# Substitutions in a minibinder against Tsukamurella limonene-1,2-epoxide hydrolase

The starting design was a 94-residue minibinder that laid its β-sheet against limonene-1,2-epoxide hydrolase from Tsukamurella.

Starting design: SKLSAEIFTVTVKAKDGTENTVNVIAIRREDEDGNRIYIFVFLEDDGFPIGMKLVVLDKNDNVIDSADLAQGDEDSEEEVEEAKKEVIEELKKQ

Target: MNNSPLWSPHDVAERFVEALGSGDFEIAEQLLAKDVVYTRTSWRTLRGRRAVSRNFRRHEHSRVQLHSVLISATADDAIALTERVTSLVYGPLRLQFWVCARFDVRDGRIVAWRDYFDFLDIAKAAARALAGAVYAPVRPELPRAAV

Predicted complex (target, then binder):
Amino acid sequence: MNNSPLWSPHDVAERFVEALGSGDFEIAEQLLAKDVVYTRTSWRTLRGRRAVSRNFRRHEHSRVQLHSVLISATADDAIALTERVTSLVYGPLRLQFWVCARFDVRDGRIVAWRDYFDFLDIAKAAARALAGAVYAPVRPELPRAAV
Amino acid sequence: SKLSAEIFTVTVKAKDGTENTVNVIAIRREDEDGNRIYIFVFLEDDGFPIGMKLVVLDKNDNVIDSADLAQGDEDSEEEVEEAKKEVIEELKKQ
Repeated sequence: MNNSPLWSPHDVAERFVEALGSGDFEIAEQLLAKDVVYTRTSWRTLRGRRAVSRNFRRHEHSRVQLHSVLISATADDAIALTERVTSLVYGPLRLQFWVCARFDVRDGRIVAWRDYFDFLDIAKAAARALAGAVYAPVRPELPRAAV
Repeated sequence: SKLSAEIFTVTVKAKDGTENTVNVIAIRREDEDGNRIYIFVFLEDDGFPIGMKLVVLDKNDNVIDSADLAQGDEDSEEEVEEAKKEVIEELKKQ
């Protein structure tokens, strides 16, 4: 067995977002502490690994596909902050929005997870999805280098 | 093919008999087949979101498809489902 150190908050958060975005929900669940607390801004808090996992594992067999692309991450030795784009895909419908998140990590596991997005962003994403005219890329547009 | 939005306020009963107010933002588009595709955003009376659902109604107001896009805690699920039913009944009256 490798004598690797515990994963840093950066590595834990990155792996967690990647696992959610690729549907590796068993991996995502294992990165949670048993007593994890998950809060989305203005939503009621979910407490415990089972409740949090139930929430995202609903996509395991759902016709609504969850996609997530990590855009950036920064961390200290206890907290990771991430920026990602999340898409909910149902047939031609794509509801896409930005999420900032905070992960408090202890002993290589997420003990607190806070997603930050406001309601107007969700409403705009819903309207854009329904318009059907915009097949935006999963990732946000990035500045292009001059060539 | 018109994109529009409407807000509904409905009253639903919780398990304990308590009446709760749910505000529902209904954003819709009519597709090429005449179906109305809705995204409903369910809010408690203090503005907290408790659910988001996709519902498709055909030209005769039958629900022909639905999906859960976002969900709150387990206790909110029944409240959201009841609010969805109330909104659909209001839409049928239009």

The sheet's hydrophobic face covered a target helix bearing Phe119, Ile122 and Leu130, and reached target Tyr90 and Leu93. A binder loop met target Ser42 and Trp43, while binder glutamates paired with target Arg44, Arg54 and Arg58. All structures and binding changes here were computed, and none was measured experimentally.

Each mutant was built on and compared with the incumbent, the best design so far.

## Glutamate 44 to aspartate, serine 66 to glutamate

Binder Glu44 formed a salt bridge with target Arg44, and binder Ser66 grazed target Arg63 and Tyr90. Predicted affinity was essentially unchanged, and neither substitution was kept. The shorter aspartate still bridged to Arg44, while Glu66 stayed peripheral.

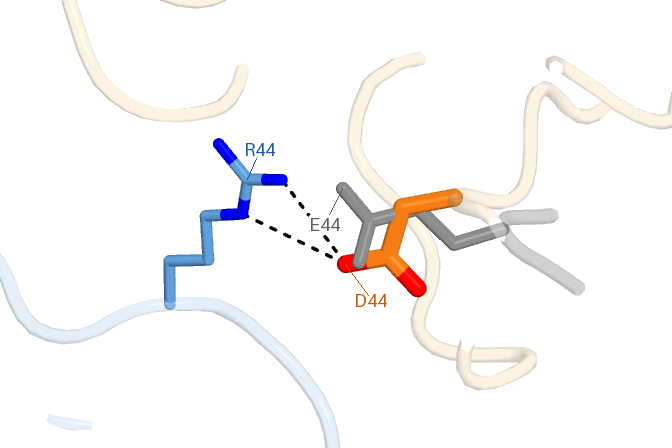
Glutamate 44 to aspartate beside target Arg44, with the old side chain gray, the new one orange and target residues blue. Each close-up shows one of several predicted models, with close polar atoms joined by dashes; only those that persist from model to model count as bonds in the text.

## Arginine 29 to tryptophan, glycine 51 to phenylalanine

Binder Arg29 hydrogen-bonded to the backbone of target Leu130 and Ala131, and binder Gly51 lightly touched target Trp43. The predicted effect was strongly negative, and the pair was dropped. The mutant could not be placed reliably. Lost hydrogen bonds or crowding by either ring may have been responsible.

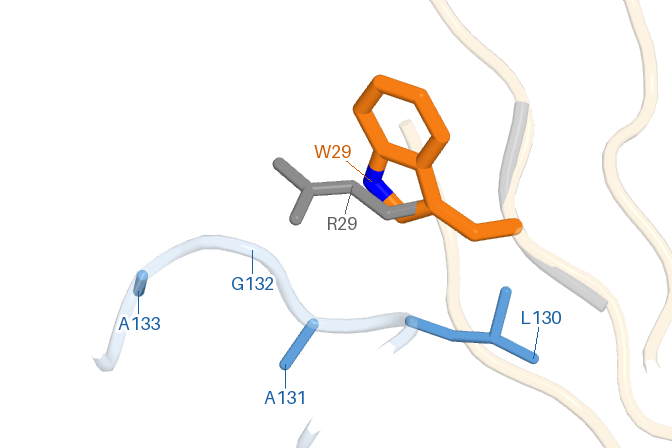
Arginine 29 to tryptophan, overlaid on the earlier pose, near target Leu130 through Ala133.

## Alanine 67 to leucine

On the fifth strand, binder Ala67 rested against target Tyr90. The predicted effect was neutral, so alanine stayed. Leucine also reached target Arg63 and Val64, but binder Met52 lost target Leu95, suggesting that packing shifted without improving.

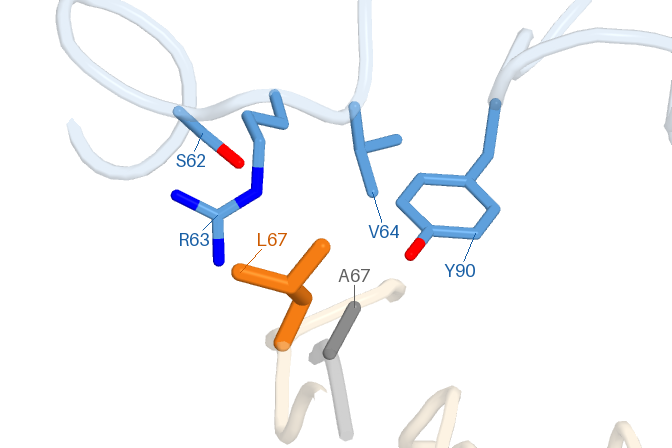
Alanine 67 to leucine near target Arg63, Val64 and Tyr90.

## Isoleucine 25 to leucine

Binder Ile25, on the second strand, contacted target Phe119. Predicted affinity increased, and this mutant became the incumbent. Leucine touched the same ring, so the contacts did not explain the gain. Branching farther from the backbone may have given a better fit.

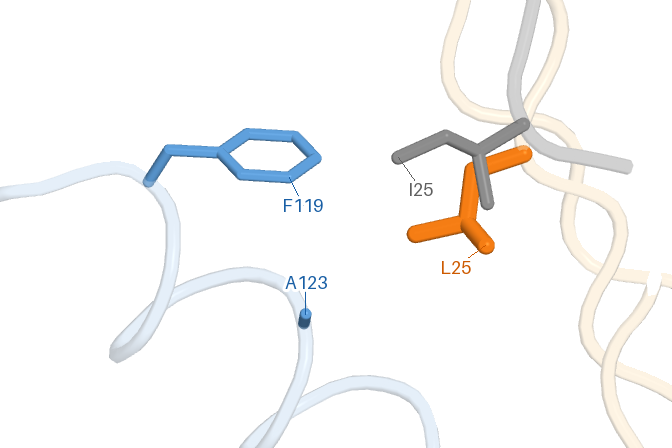
Isoleucine 25 to leucine beside target Phe119 and Ala123.

## Leucine 69 to glutamate

Binder Leu69, on the fifth strand, lay against target Val64. The mutant was expected to be a far weaker binder and was discarded. No dependable binding arrangement emerged, plausibly because burying a carboxylate in a hydrophobic patch is costly.

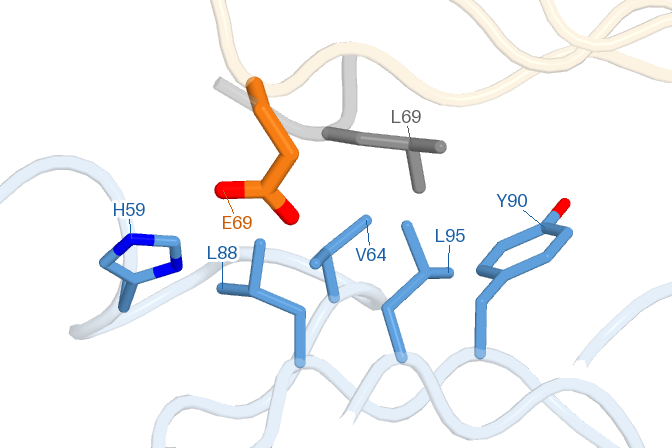
Leucine 69 to glutamate, overlaid on the earlier pose, near target Val64, Leu88 and Leu95.

## Isoleucine 39 to valine

From the third strand, binder Ile39 touched target Leu95, Ala126 and Leu130. Predicted affinity decreased, so isoleucine remained. Valine no longer reached Leu95, and binder Leu25 lost target Phe119. Removing one carbon probably loosened the central packing.

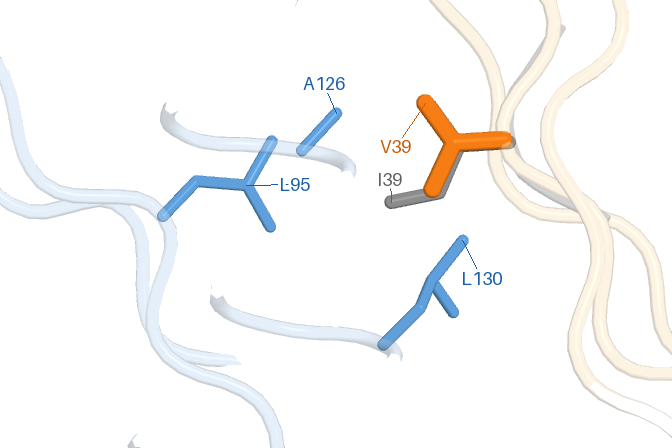
Isoleucine 39 to valine among target Leu95, Ala126 and Leu130.

## Aspartate 31 to threonine

Binder Asp31, on the second strand, had no lasting target contact. Predicted affinity held level, and the incumbent stood. Threonine found no partner either, which likely explained why losing the charge mattered little.

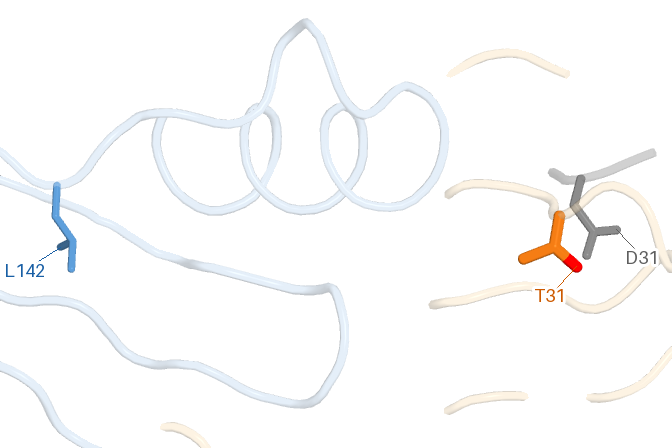
Aspartate 31 to threonine, shown with target Leu142.

## Aspartate 46 to serine

Binder Asp46 sat in a loop without a consistent target partner. The mutant was expected to bind about equally well and was set aside. Serine was also unengaged, and a lost contact between binder Phe48 and target Trp43 had no evident cost.

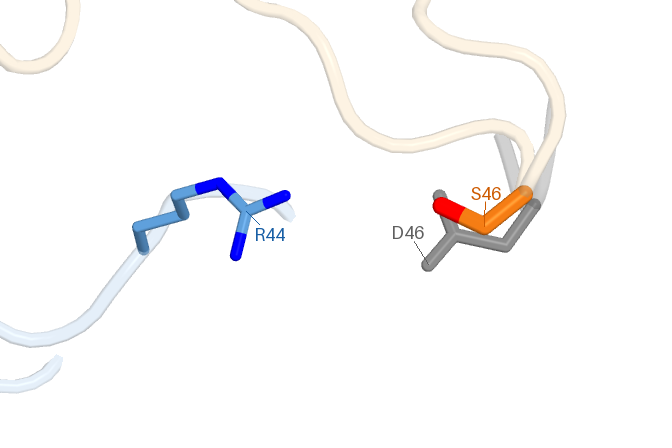
Aspartate 46 to serine near target Arg44.

## Proline 49 to methionine

In the same loop, binder Pro49 leaned on target Ser42 and Trp43. Predicted affinity increased greatly, making this mutant the incumbent. Methionine kept both contacts, reached target Phe119 and Ile122, and formed a backbone-to-backbone hydrogen bond with Ser42. Proline lacks an amide hydrogen, so the gain may have combined a new backbone donor with longer hydrophobic reach.

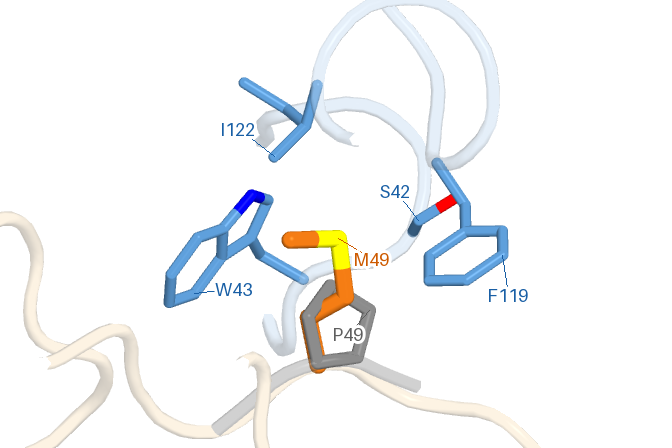
Proline 49 to methionine among target Ser42, Trp43, Phe119 and Ile122.

## Isoleucine 50 to threonine

Binder Ile50, on the fourth strand, only brushed target Trp43. The predicted effect was negligible, and isoleucine stayed. Threonine made similarly faint contact, suggesting that this side chain contributed little.

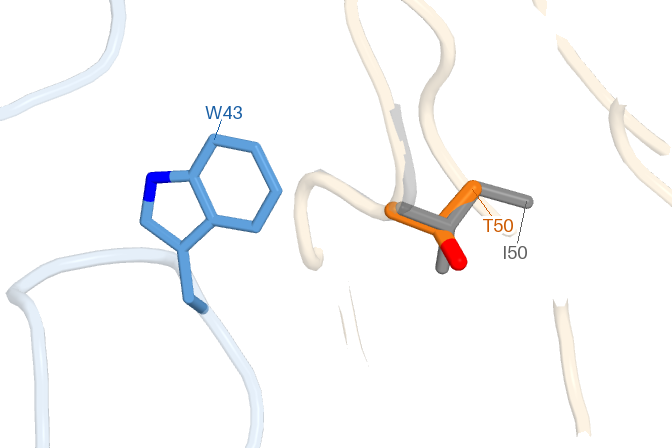
Isoleucine 50 to threonine beside target Trp43.

## Valine 41 to leucine, glutamine 71 to phenylalanine

Binder Val41 touched target Phe119. Binder Gln71 lay against and hydrogen-bonded to target Arg58, while its backbone bonded to target Arg40 and Asn55. The predicted effect was positive, and both substitutions entered the incumbent.

Leu41 added target Ile122 and Ala123. Phe71 gave up the Arg58 hydrogen bond but kept the backbone bonds and packed against target Arg58 and His59. Broader nonpolar contact probably helped, though neither substitution was tested alone.

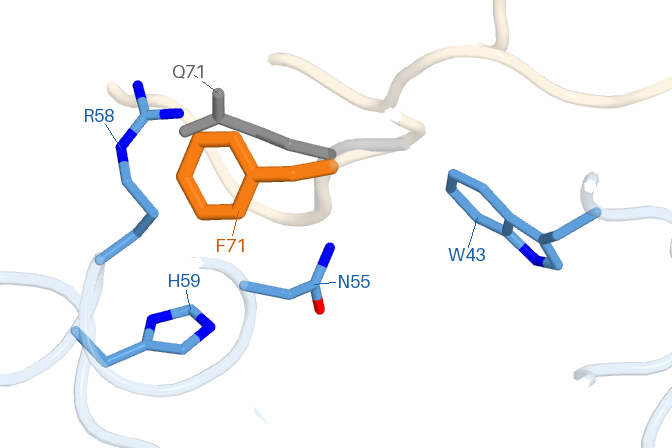
Glutamine 71 to phenylalanine near target Trp43, Asn55, Arg58 and His59.

## Glutamate 44 to aspartate, phenylalanine 48 to tyrosine

Binder Glu44 paired with target Arg44, and binder Phe48 covered the target loop from Ser42 to Arg44. Predicted affinity hardly moved, and the pair was not adopted. Aspartate again preserved the salt bridge, suggesting that charge mattered more than length. Tyrosine lost Ser42 but retained the other two contacts.

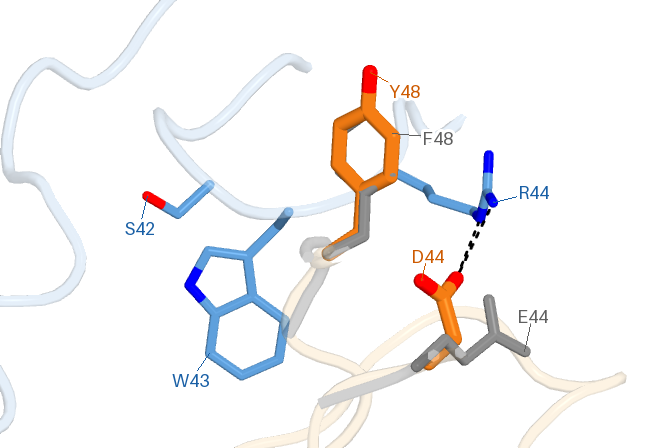
Phenylalanine 48 to tyrosine and glutamate 44 to aspartate beside target Ser42, Trp43 and Arg44.

## Leucine 3 to isoleucine, alanine 67 to phenylalanine

Binder Leu3 contacted target Leu130 and Ala131, and binder Ala67 met target Tyr90. This mutant was expected to be a weaker binder and was rejected. Ile3 kept the same partners and Phe67 added target Arg63 and Val64, but binder Met49 and Asp65 lost packing against target Ser42 and Tyr90, respectively. Since leucine had been tolerated at 67, the rigid ring may have fitted poorly, although Ile3 could also have been responsible.

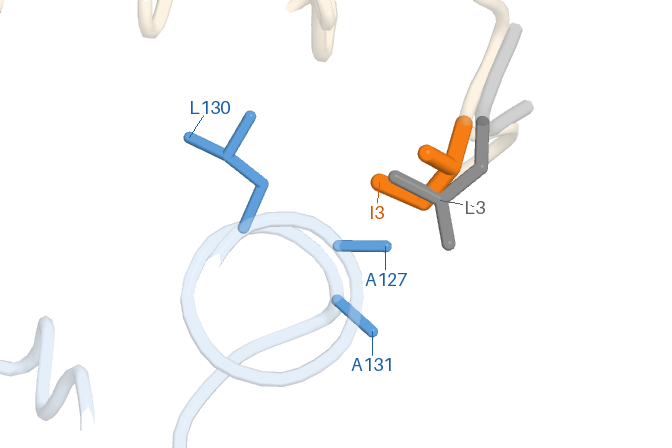
Leucine 3 to isoleucine near target Ala127, Leu130 and Ala131.

## Arginine 28 to leucine, phenylalanine 48 to tryptophan

Binder Arg28 skimmed target Leu130, while binder Phe48 lay across target Ser42, Trp43 and Arg44. No clear change in affinity was predicted, leaving the incumbent in place. Leu28 remained marginal and tryptophan kept all three loop contacts, consistent with position 48 accepting various aromatic rings.

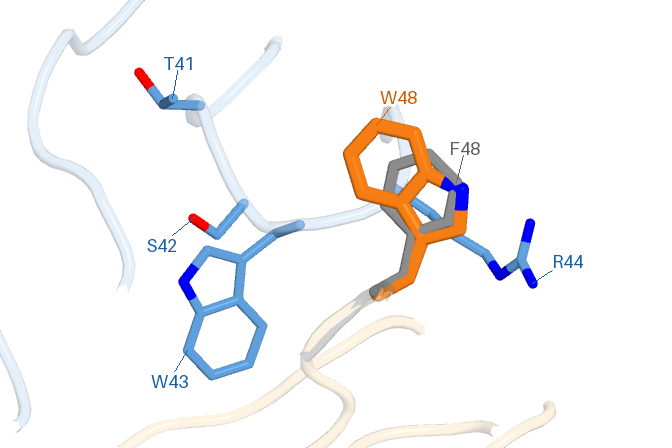
Phenylalanine 48 to tryptophan beside target Thr41 through Arg44.

## Leucine 43 to proline, glutamate 77 to aspartate

Binder Leu43, on the third strand, touched target Phe119, and Glu77, in the binder's helix, bridged to target Arg54 and Arg58. Predicted affinity decreased, and both substitutions were dropped. Proline still met Phe119, but Asp77 lost both salt bridges. Either the acid's shorter reach or proline's disruption of the strand could have explained the decline.

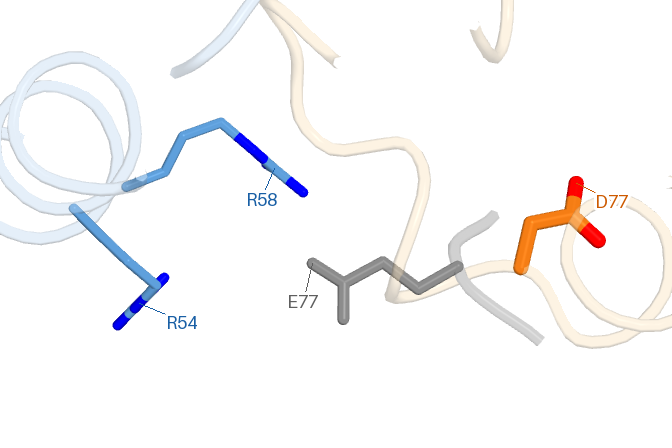
Glutamate 77 to aspartate near target Arg54 and Arg58.

## The final design and what the target favored

The best design carried isoleucine 25 to leucine, valine 41 to leucine, proline 49 to methionine and glutamine 71 to phenylalanine. Its interface was confidently modelled, and it was expected to be a far stronger binder than the start.

Final design: SKLSAEIFTVTVKAKDGTENTVNVLAIRREDEDGNRIYIFLFLEDDGFMIGMKLVVLDKNDNVIDSADLAFGDEDSEEEVEEAKKEVIEELKKQ

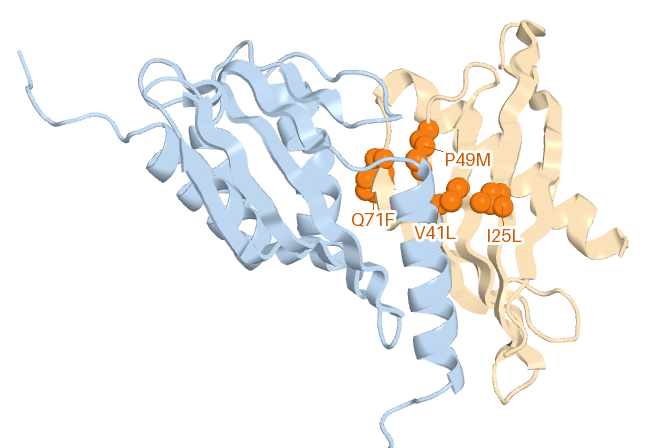
The final complex, with the target pale blue, the binder pale orange and the substituted side chains as orange spheres.

The predictions favored an aliphatic sheet face over the target helix from Phe119 to Leu130, with leucine at binder position 25 and isoleucine at 39. Methionine at 49, linking that helix to the target's Ser42 loop, gave the largest predicted gain, and leucine at 41 with phenylalanine at 71 helped as a pair. The best design also retained a hydrophobic residue at 69, an aromatic at 48, and acids at 44, 74 and 77 facing target arginines.

The predictions argued against a negative charge at binder position 69 or a smaller side chain at 39. They also disfavored three binder combinations whose members were never tested singly: Trp29 with Phe51, Ile3 with Phe67, and Pro43 with Asp77.